# Nanobody variants against a bacterial plasmid stabilization protein

The target is a bacterial plasmid stabilization protein: MDIFNVRMTQAATDDLEDISDKLREQIISDIRSLSINPFPSRSGIKKLKGFKPPLYRLRSGDYRVLYRIENNTVTIMRAIDRKELERIIKRLKL

The starting nanobody, numbered sequentially along its chain, is: QVQLVESGGGMVQPGGSLRLSCAASGKRLILYGMSWVRRAPGKGPEWVSDITALTDATYYADSVKGRFTISRDNAKNTLYLQMNSLKPEDTALYYCVKINPGKFPGSYSWGQGTQVTVSS

Predicted starting complex, target first:
Amino acid sequence: MDIFNVRMTQAATDDLEDISDKLREQIISDIRSLSINPFPSRSGIKKLKGFKPPLYRLRSGDYRVLYRIENNTVTIMRAIDRKELERIIKRLKL
Amino acid sequence: QVQLVESGGGMVQPGGSLRLSCAASGKRLILYGMSWVRRAPGKGPEWVSDITALTDATYYADSVKGRFTISRDNAKNTLYLQMNSLKPEDTALYYCVKINPGKFPGSYSWGQGTQVTVSS
């Protein structure tokens, strides 16, 4: 039973389209866990500092899934390689 | 760019079953919300069923609950509608519809449709 609705931004959808089928399947499986518990109660999820509203990061292999939580909705913002994460965080400025 | 091609329609007697397929190319269907919409002769479009992006939550119009099942096969990039206990009022052109993510939820991509005819 899902507690949270998970939705995709166009940017996250584009990110996932460019990833190989096997890796995409793993990332989707990890994203599905956010419908049950999207909060940092376990090692794969962190709240990133300096963002308003709060921005969270889910680890999935070499990829990082950035998302926000509002009410009962988890909005997937990006799914990016961990090496790109530092650069993207700086550009998001929020 | 996405192309959606429906198939599996045909003529069937009341009480029969059909499985509709919607083969997609250009986009991975698992990443999008998908719908079946039907248009009966002389009527406007009627929503039949939805399946959510990623999490595969399913929703049905009251008129089809318990008789129709929406599903998706990621390996084949194909959406399905299993239709059981068919009635004459299910006669319609059935469309596969991809819901495009973005600021305007009314953005959709439609297939050509497949005809379902239920008659004695």

All structures and outcomes here are computed predictions about the binding interface, not measurements.

## The three loops on the target's helices and strand

Problem: The starting design is the first template, the best design so far, on which swaps are made. Binder Lys27 in CDR1 grazes target Glu17, and binder Pro101 in CDR3 rests on target Gln10 and Thr13. Is complex formation favoured or disfavoured by K27F with P101Q?

Solution: Strongly disfavoured, the prediction says. No reliable bound arrangement emerges, so contacts cannot show which swap is responsible.

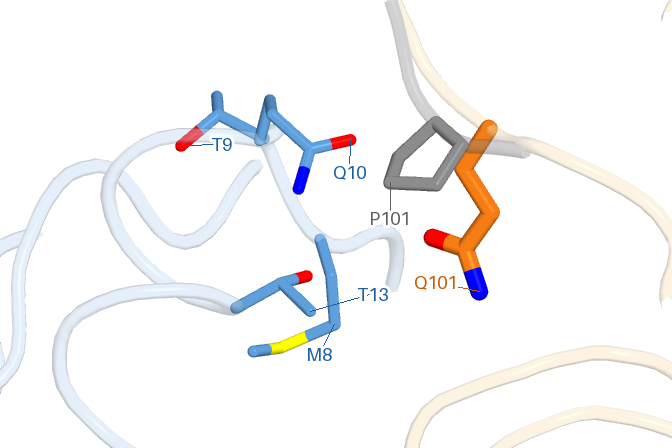
P101Q near target Gln10 and Thr13, with the old side chain gray, the new one orange and target residues blue. The close-ups each come from a single predicted structure, whose polar contacts are dashed; the description keeps to bonds found in a majority of the models.

Problem: Binder Leu54 in CDR2 lies against target Met8 and Ile28 and makes a backbone hydrogen bond to target Arg32. Should L54V be avoided?

Solution: No, it greatly boosts predicted binding and enters the template. Val54 keeps the hydrogen bond and touches target Met8 and Ile31, while binder Leu31 trades target Thr13 for Ile28. The shorter side chain probably fits better between strand and helix.

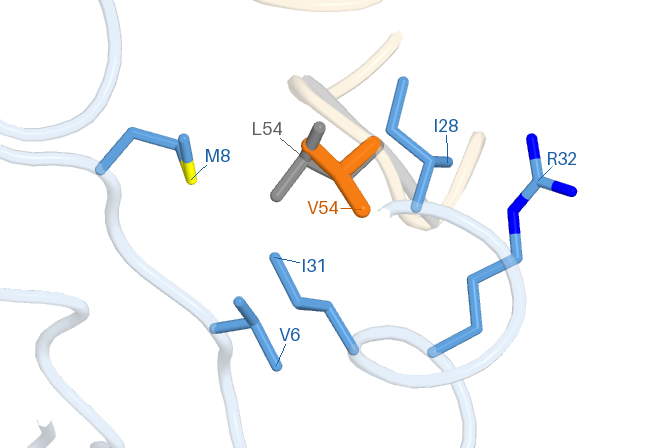
L54V among target Met8, Ile28, Ile31 and Arg32.

Problem: Binder Tyr32 touches target Thr13 and hydrogen-bonds to target Glu17. Binder Ala53 brushes target Met8, and binder Pro101 meets target Thr9 and Gln10. Is the Y32F, A53K, P101L variant an improvement?

Solution: No, it is a large predicted step backward, with no dependable placement on the target. Losing the tyrosine hydroxyl may contribute, but no swap is isolated.

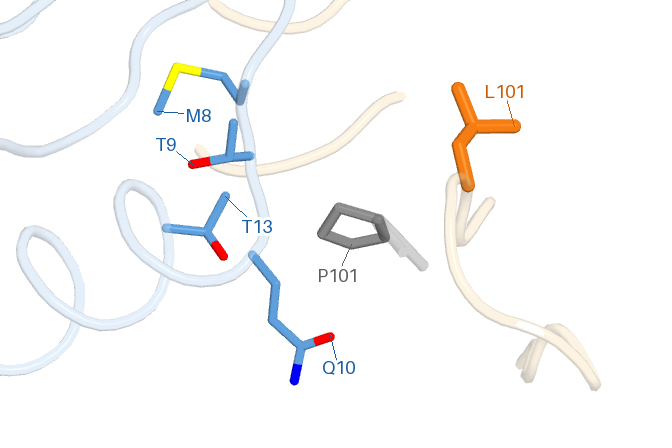
P101L overlaid on the template's pose, near target Thr9 and Gln10.

Problem: Binder Arg28 lies along target Glu17 and Arg24, with a backbone hydrogen bond to the former. Binder Leu31 nestles among target Leu16, Glu17, Arg24 and Ile28, and binder Tyr32 bonds to that same glutamate. Describe how the R28Y, L31I, Y32Q variant binds compared with the template.

Solution: It is predicted to bind far more weakly, and its position is uncertain. Reshaping so much of CDR1 plausibly spoils its fit against the helices.

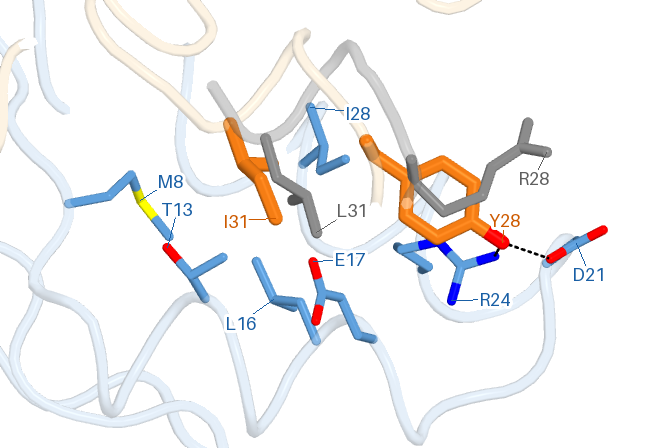
L31I and R28Y near target Leu16, Glu17, Arg24 and Ile28.

## Around CDR2 and CDR3

Problem: Binder Thr55 sits against Val6 on the target's strand. Is complex formation favoured or disfavoured by T55R?

Solution: Disfavoured in the prediction. Arg55 keeps target Val6, reaches target Ser35, forms a salt bridge with target Asp2 and hydrogen-bonds to the backbone of target Phe4. These gains do not explain the loss; perhaps confining a long, charged side chain costs more than they return.

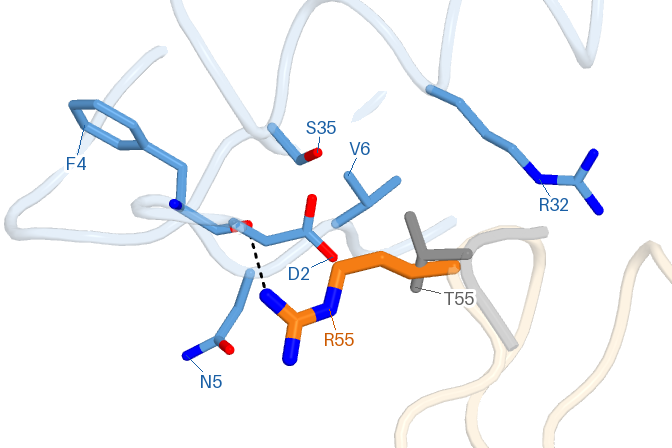
T55R beside target Asp2, Phe4, Val6 and Ser35.

Problem: Binder Ile30 touches target Ile28, binder Val54 contacts target Met8 and Ile31, and binder Asp56 forms a salt bridge with target Arg32. Should the combination I30Y, V54N, D56A be avoided?

Solution: Yes, predicted binding drops sharply, and no trustworthy complex appears. Extra bulk, a polar amide in a greasy patch and the missing charge are all possible causes.

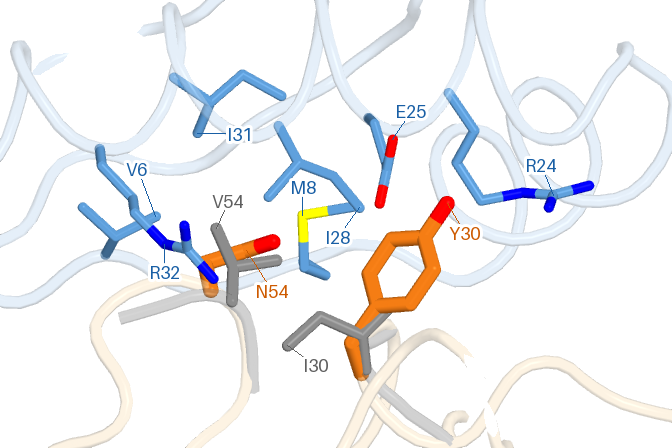
V54N and I30Y overlaid on the template's pose, near target Met8, Ile28 and Ile31.

Problem: Binder Ala53 only skims target Met8, while binder Lys103 and Gly106 have no lasting target contact. Is the A53P, K103P, G106P variant an improvement?

Solution: Yes, a predicted improvement, and it becomes the template. Pro53 settles against target Met8, Pro103 grazes target Gln10, and Pro106 makes no steady contact. Better hydrophobic packing or stiffer loops could explain the gain, which belongs to the swaps as a group.

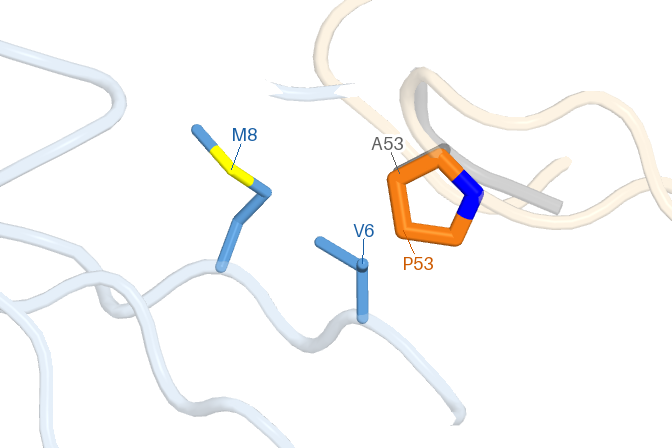
A53P beside target Val6 and Met8.

Problem: Binder Pro101 rests on target Thr9, Gln10 and Thr13, and binder Pro103 just reaches that glutamine. Describe how the P101G, P103E variant binds compared with the template.

Solution: It is expected to bind more weakly. Gly101 keeps only a faint contact with target Gln10, and Glu103 has no steady partner. Losing the ring at 101 probably removes useful packing, though either swap could loosen the loop.

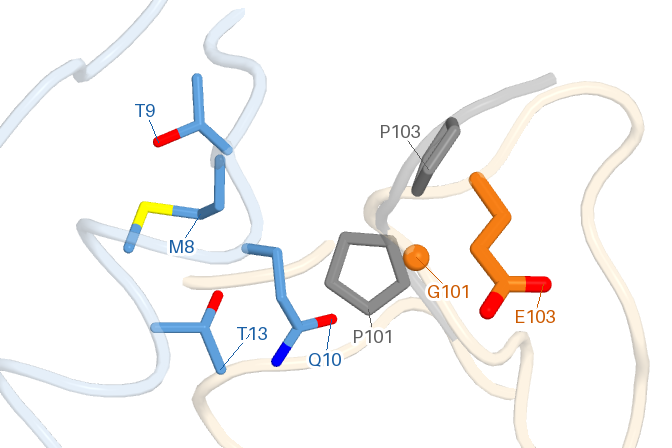
P101G and P103E near target Thr9, Gln10 and Thr13.

## CDR1 and the target surface around Glu17

Problem: Binder Arg28 contacts target Glu17 and Arg24, and binder Leu31 touches both, along with target Thr13, Leu16 and Ile28. Is complex formation favoured or disfavoured by R28Q with L31Y?

Solution: Heavily disfavoured, as computed, with no convincing bound arrangement. Tyrosine may be too large for the leucine's niche, although this pair alone cannot assign blame.

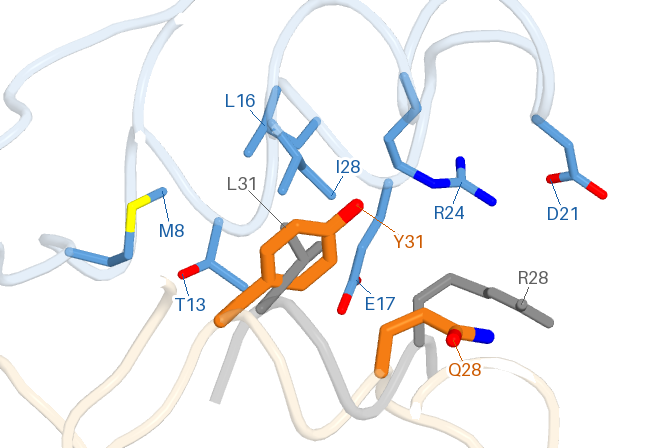
L31Y and R28Q near target Leu16, Glu17, Arg24 and Ile28.

Problem: Binder Lys27 now leans on target Glu17, to which binder Arg28 makes its backbone hydrogen bond. Binder Thr55 meets target Val6 and Arg32. Should the combination K27F, R28I, T55I be avoided?

Solution: Yes, modelled binding falls steeply. Ile55 keeps the threonine's partners, but Phe27 hardly reaches target Glu17 and Ile28 loses the hydrogen bond. This suggests the trouble lies in CDR1.

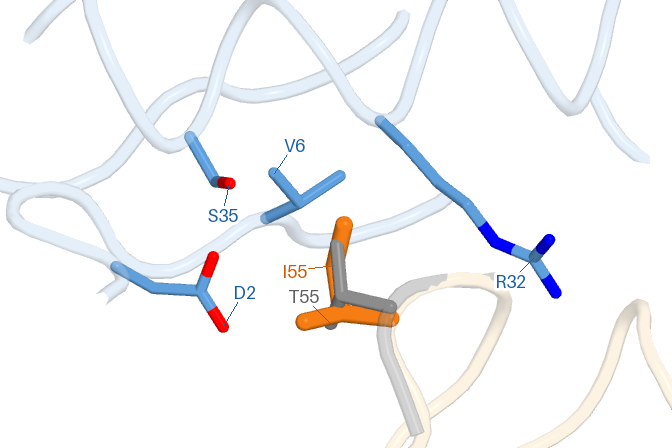
T55I beside target Val6 and Arg32.

Problem: Binder Lys27 and Arg28, both against target Glu17, are swapped while binder Thr55 stays. Is the K27F, R28I variant an improvement over the template?

Solution: No, it is a major predicted step backward, so the loss does not require T55I. Binder Ile28 still touches target Glu17 and Arg24 but lacks the hydrogen bond, and Phe27 makes only glancing contact. Hydrophobic side chains seem poorly suited to this charged surface.

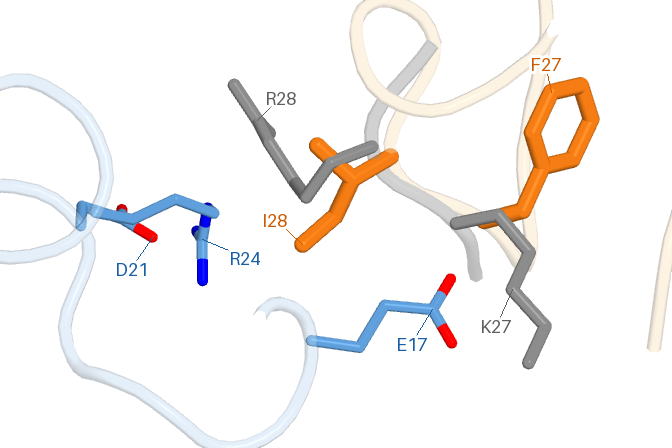
R28I and K27F near target Glu17, Asp21 and Arg24.

Problem: Binder Leu31 is surrounded by target Thr13, Leu16, Glu17, Arg24 and Ile28. Describe how the L31K variant binds compared with the template.

Solution: Predicted binding is far weaker, and this swap alone leaves no reliable pose. The niche probably needs a hydrophobic occupant, and the nearby glutamate apparently cannot compensate for burying a charge.

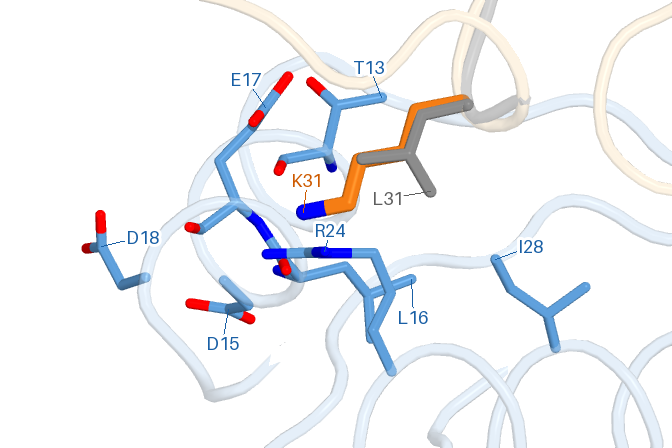
L31K overlaid on the template's pose, among target Leu16, Glu17, Arg24 and Ile28.

## From the target's strand to its helices

Problem: Binder Thr55 contacts target Val6 and Arg32, while binder Pro105 has no steady partner. Is complex formation favoured or disfavoured by T55V with P105G?

Solution: Favoured in the prediction, and both swaps join the template. Val55 lies against target Val6 and Ser35, Gly105 stays out of steady contact, and binder Pro101 gains target Met8. Replacing a hydroxyl with a methyl may suit the target's valine, but CDR3 may also settle differently.

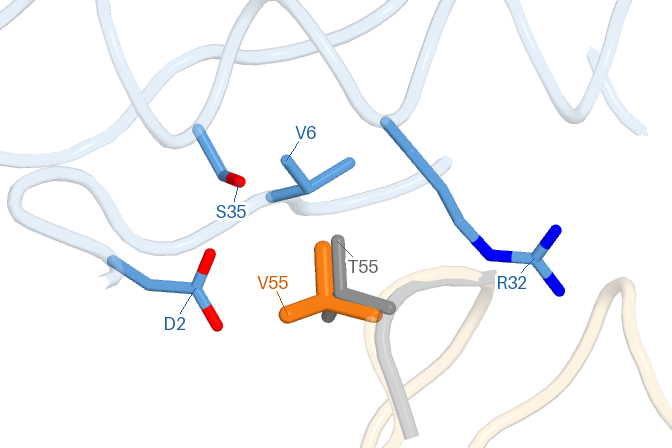
T55V beside target Val6, Arg32 and Ser35.

Problem: Binder Gly26 brushes target Glu17. Binder Arg28 bonds to that glutamate and lies near the like charge of target Arg24. Should G26K with R28K be avoided?

Solution: Not necessarily; the pair is predicted to be neutral, and the template stands. Lys26 remains peripheral, while Lys28 keeps the arginine's contacts and adds a salt bridge to target Asp21. That bridge may be worth little with water competing for both charges.

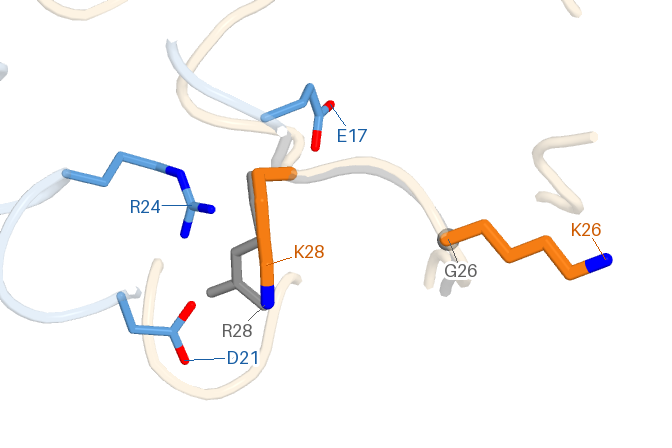
R28K and G26K near target Glu17, Asp21 and Arg24.

Problem: Binder Leu31 fills the niche by target Leu16 and Ile28, and binder Tyr32 engages target Thr13 and Glu17. Is the L31P, Y32R variant an improvement?

Solution: No, it is computed to be a large step backward, without a credible docked position. Proline may distort the loop and underfill the niche, and arginine may be a poor substitute for the aromatic ring.

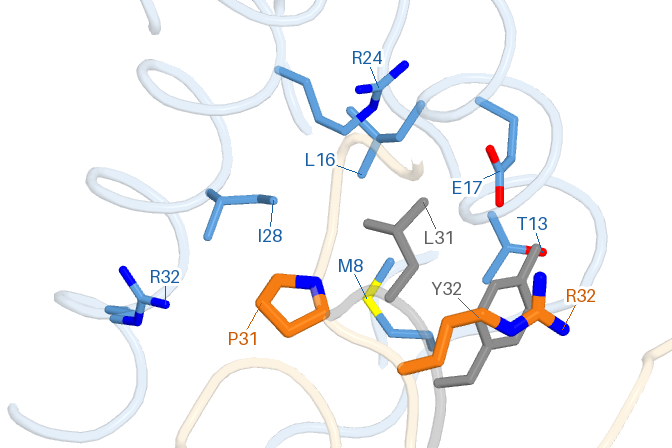
L31P and Y32R overlaid on the template's pose, near target Thr13, Leu16 and Glu17.

Problem: Binder Pro103 lightly touches target Gln10. Describe how the P103Y variant binds compared with the template.

Solution: It is predicted to bind about as the template does, so proline stays. Tyr103 also only skims target Gln10, suggesting that a larger ring finds little to grip here.

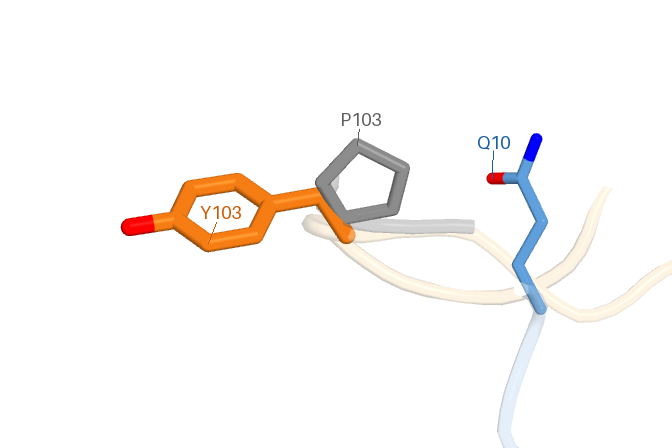
P103Y beside target Gln10.

Problem: Binder Arg28 stretches along target Glu17 and Arg24, making its hydrogen bond through the backbone. Is complex formation favoured or disfavoured by R28G?

Solution: Strongly disfavoured, as modelled. Gly28 merely grazes target Arg24, the hydrogen bond disappears, and binder Lys27 and Leu31 lose their packing against target Glu17. The side chain probably holds the loop in place, which matters more than relieving charge repulsion.

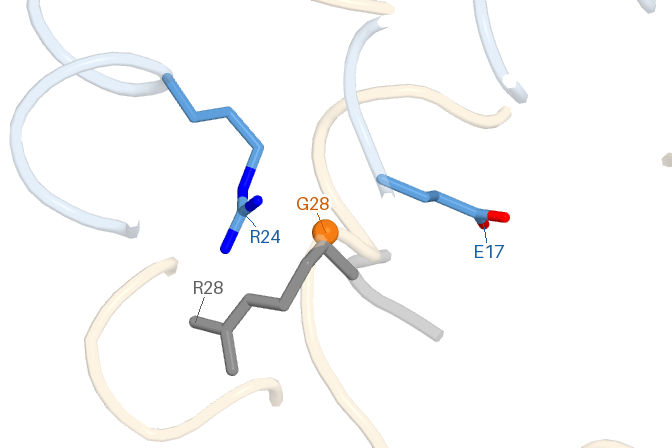
R28G near target Glu17 and Arg24.

Problem: Binder Arg28 contacts target Glu17 while carrying a positive charge close to target Arg24. Should R28Q be avoided?

Solution: Not necessarily; predicted binding is about the same, and arginine stays. Gln28 preserves both contacts and the backbone hydrogen bond, so charge appears dispensable here. This also points to L31Y as the likelier cause of the loss when the two are paired on an earlier template.

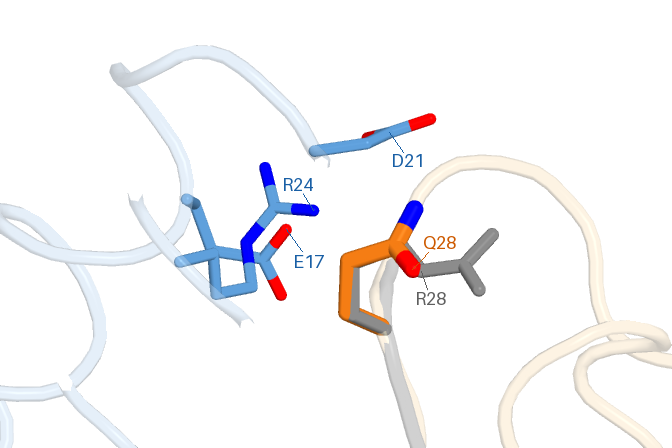
R28Q near target Glu17, Asp21 and Arg24.

## The whole interface

The best design carries A53P, L54V, T55V, K103P, P105G and G106P, and is predicted to bind far better than the start, with a confidently modelled interface.

Its sequence is: QVQLVESGGGMVQPGGSLRLSCAASGKRLILYGMSWVRRAPGKGPEWVSDITPVVDATYYADSVKGRFTISRDNAKNTLYLQMNSLKPEDTALYYCVKINPGPFGPSYSWGQGTQVTVSS

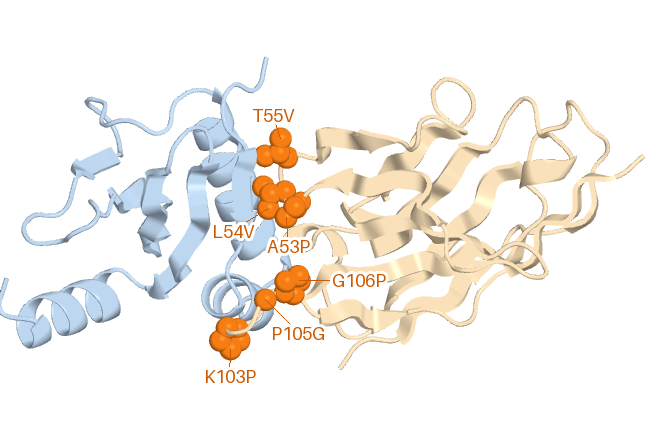
The final complex, with the target pale blue, the binder pale orange and side chains that differ from the start as orange spheres.

In CDR1, the predictions favour leucine at binder position 31, against target Leu16 and Ile28, flanked by binder Ile30 and by a Tyr32 that hydrogen-bonds to target Glu17. Binder position 28 suits a long, polar side chain that preserves the backbone hydrogen bond: arginine, glutamine or, tested alongside G26K, lysine.

In CDR2, they favour compact hydrophobic residues at 53 to 55, facing target Val6, Met8 and Ile31. Binder Val54 has the clearest support, since Pro53 and Val55 arrive with other swaps. In CDR3, they favour Pro101 against target Met8, Thr9 and Gln10, while position 103 accepts proline or tyrosine.

The predictions argue against lysine and probably tyrosine at binder position 31, glycine at 28, a hydrophobic pair at 27 and 28, and arginine at 55. Overall, they favour snug packing and a well-supported CDR1 backbone over additional salt bridges.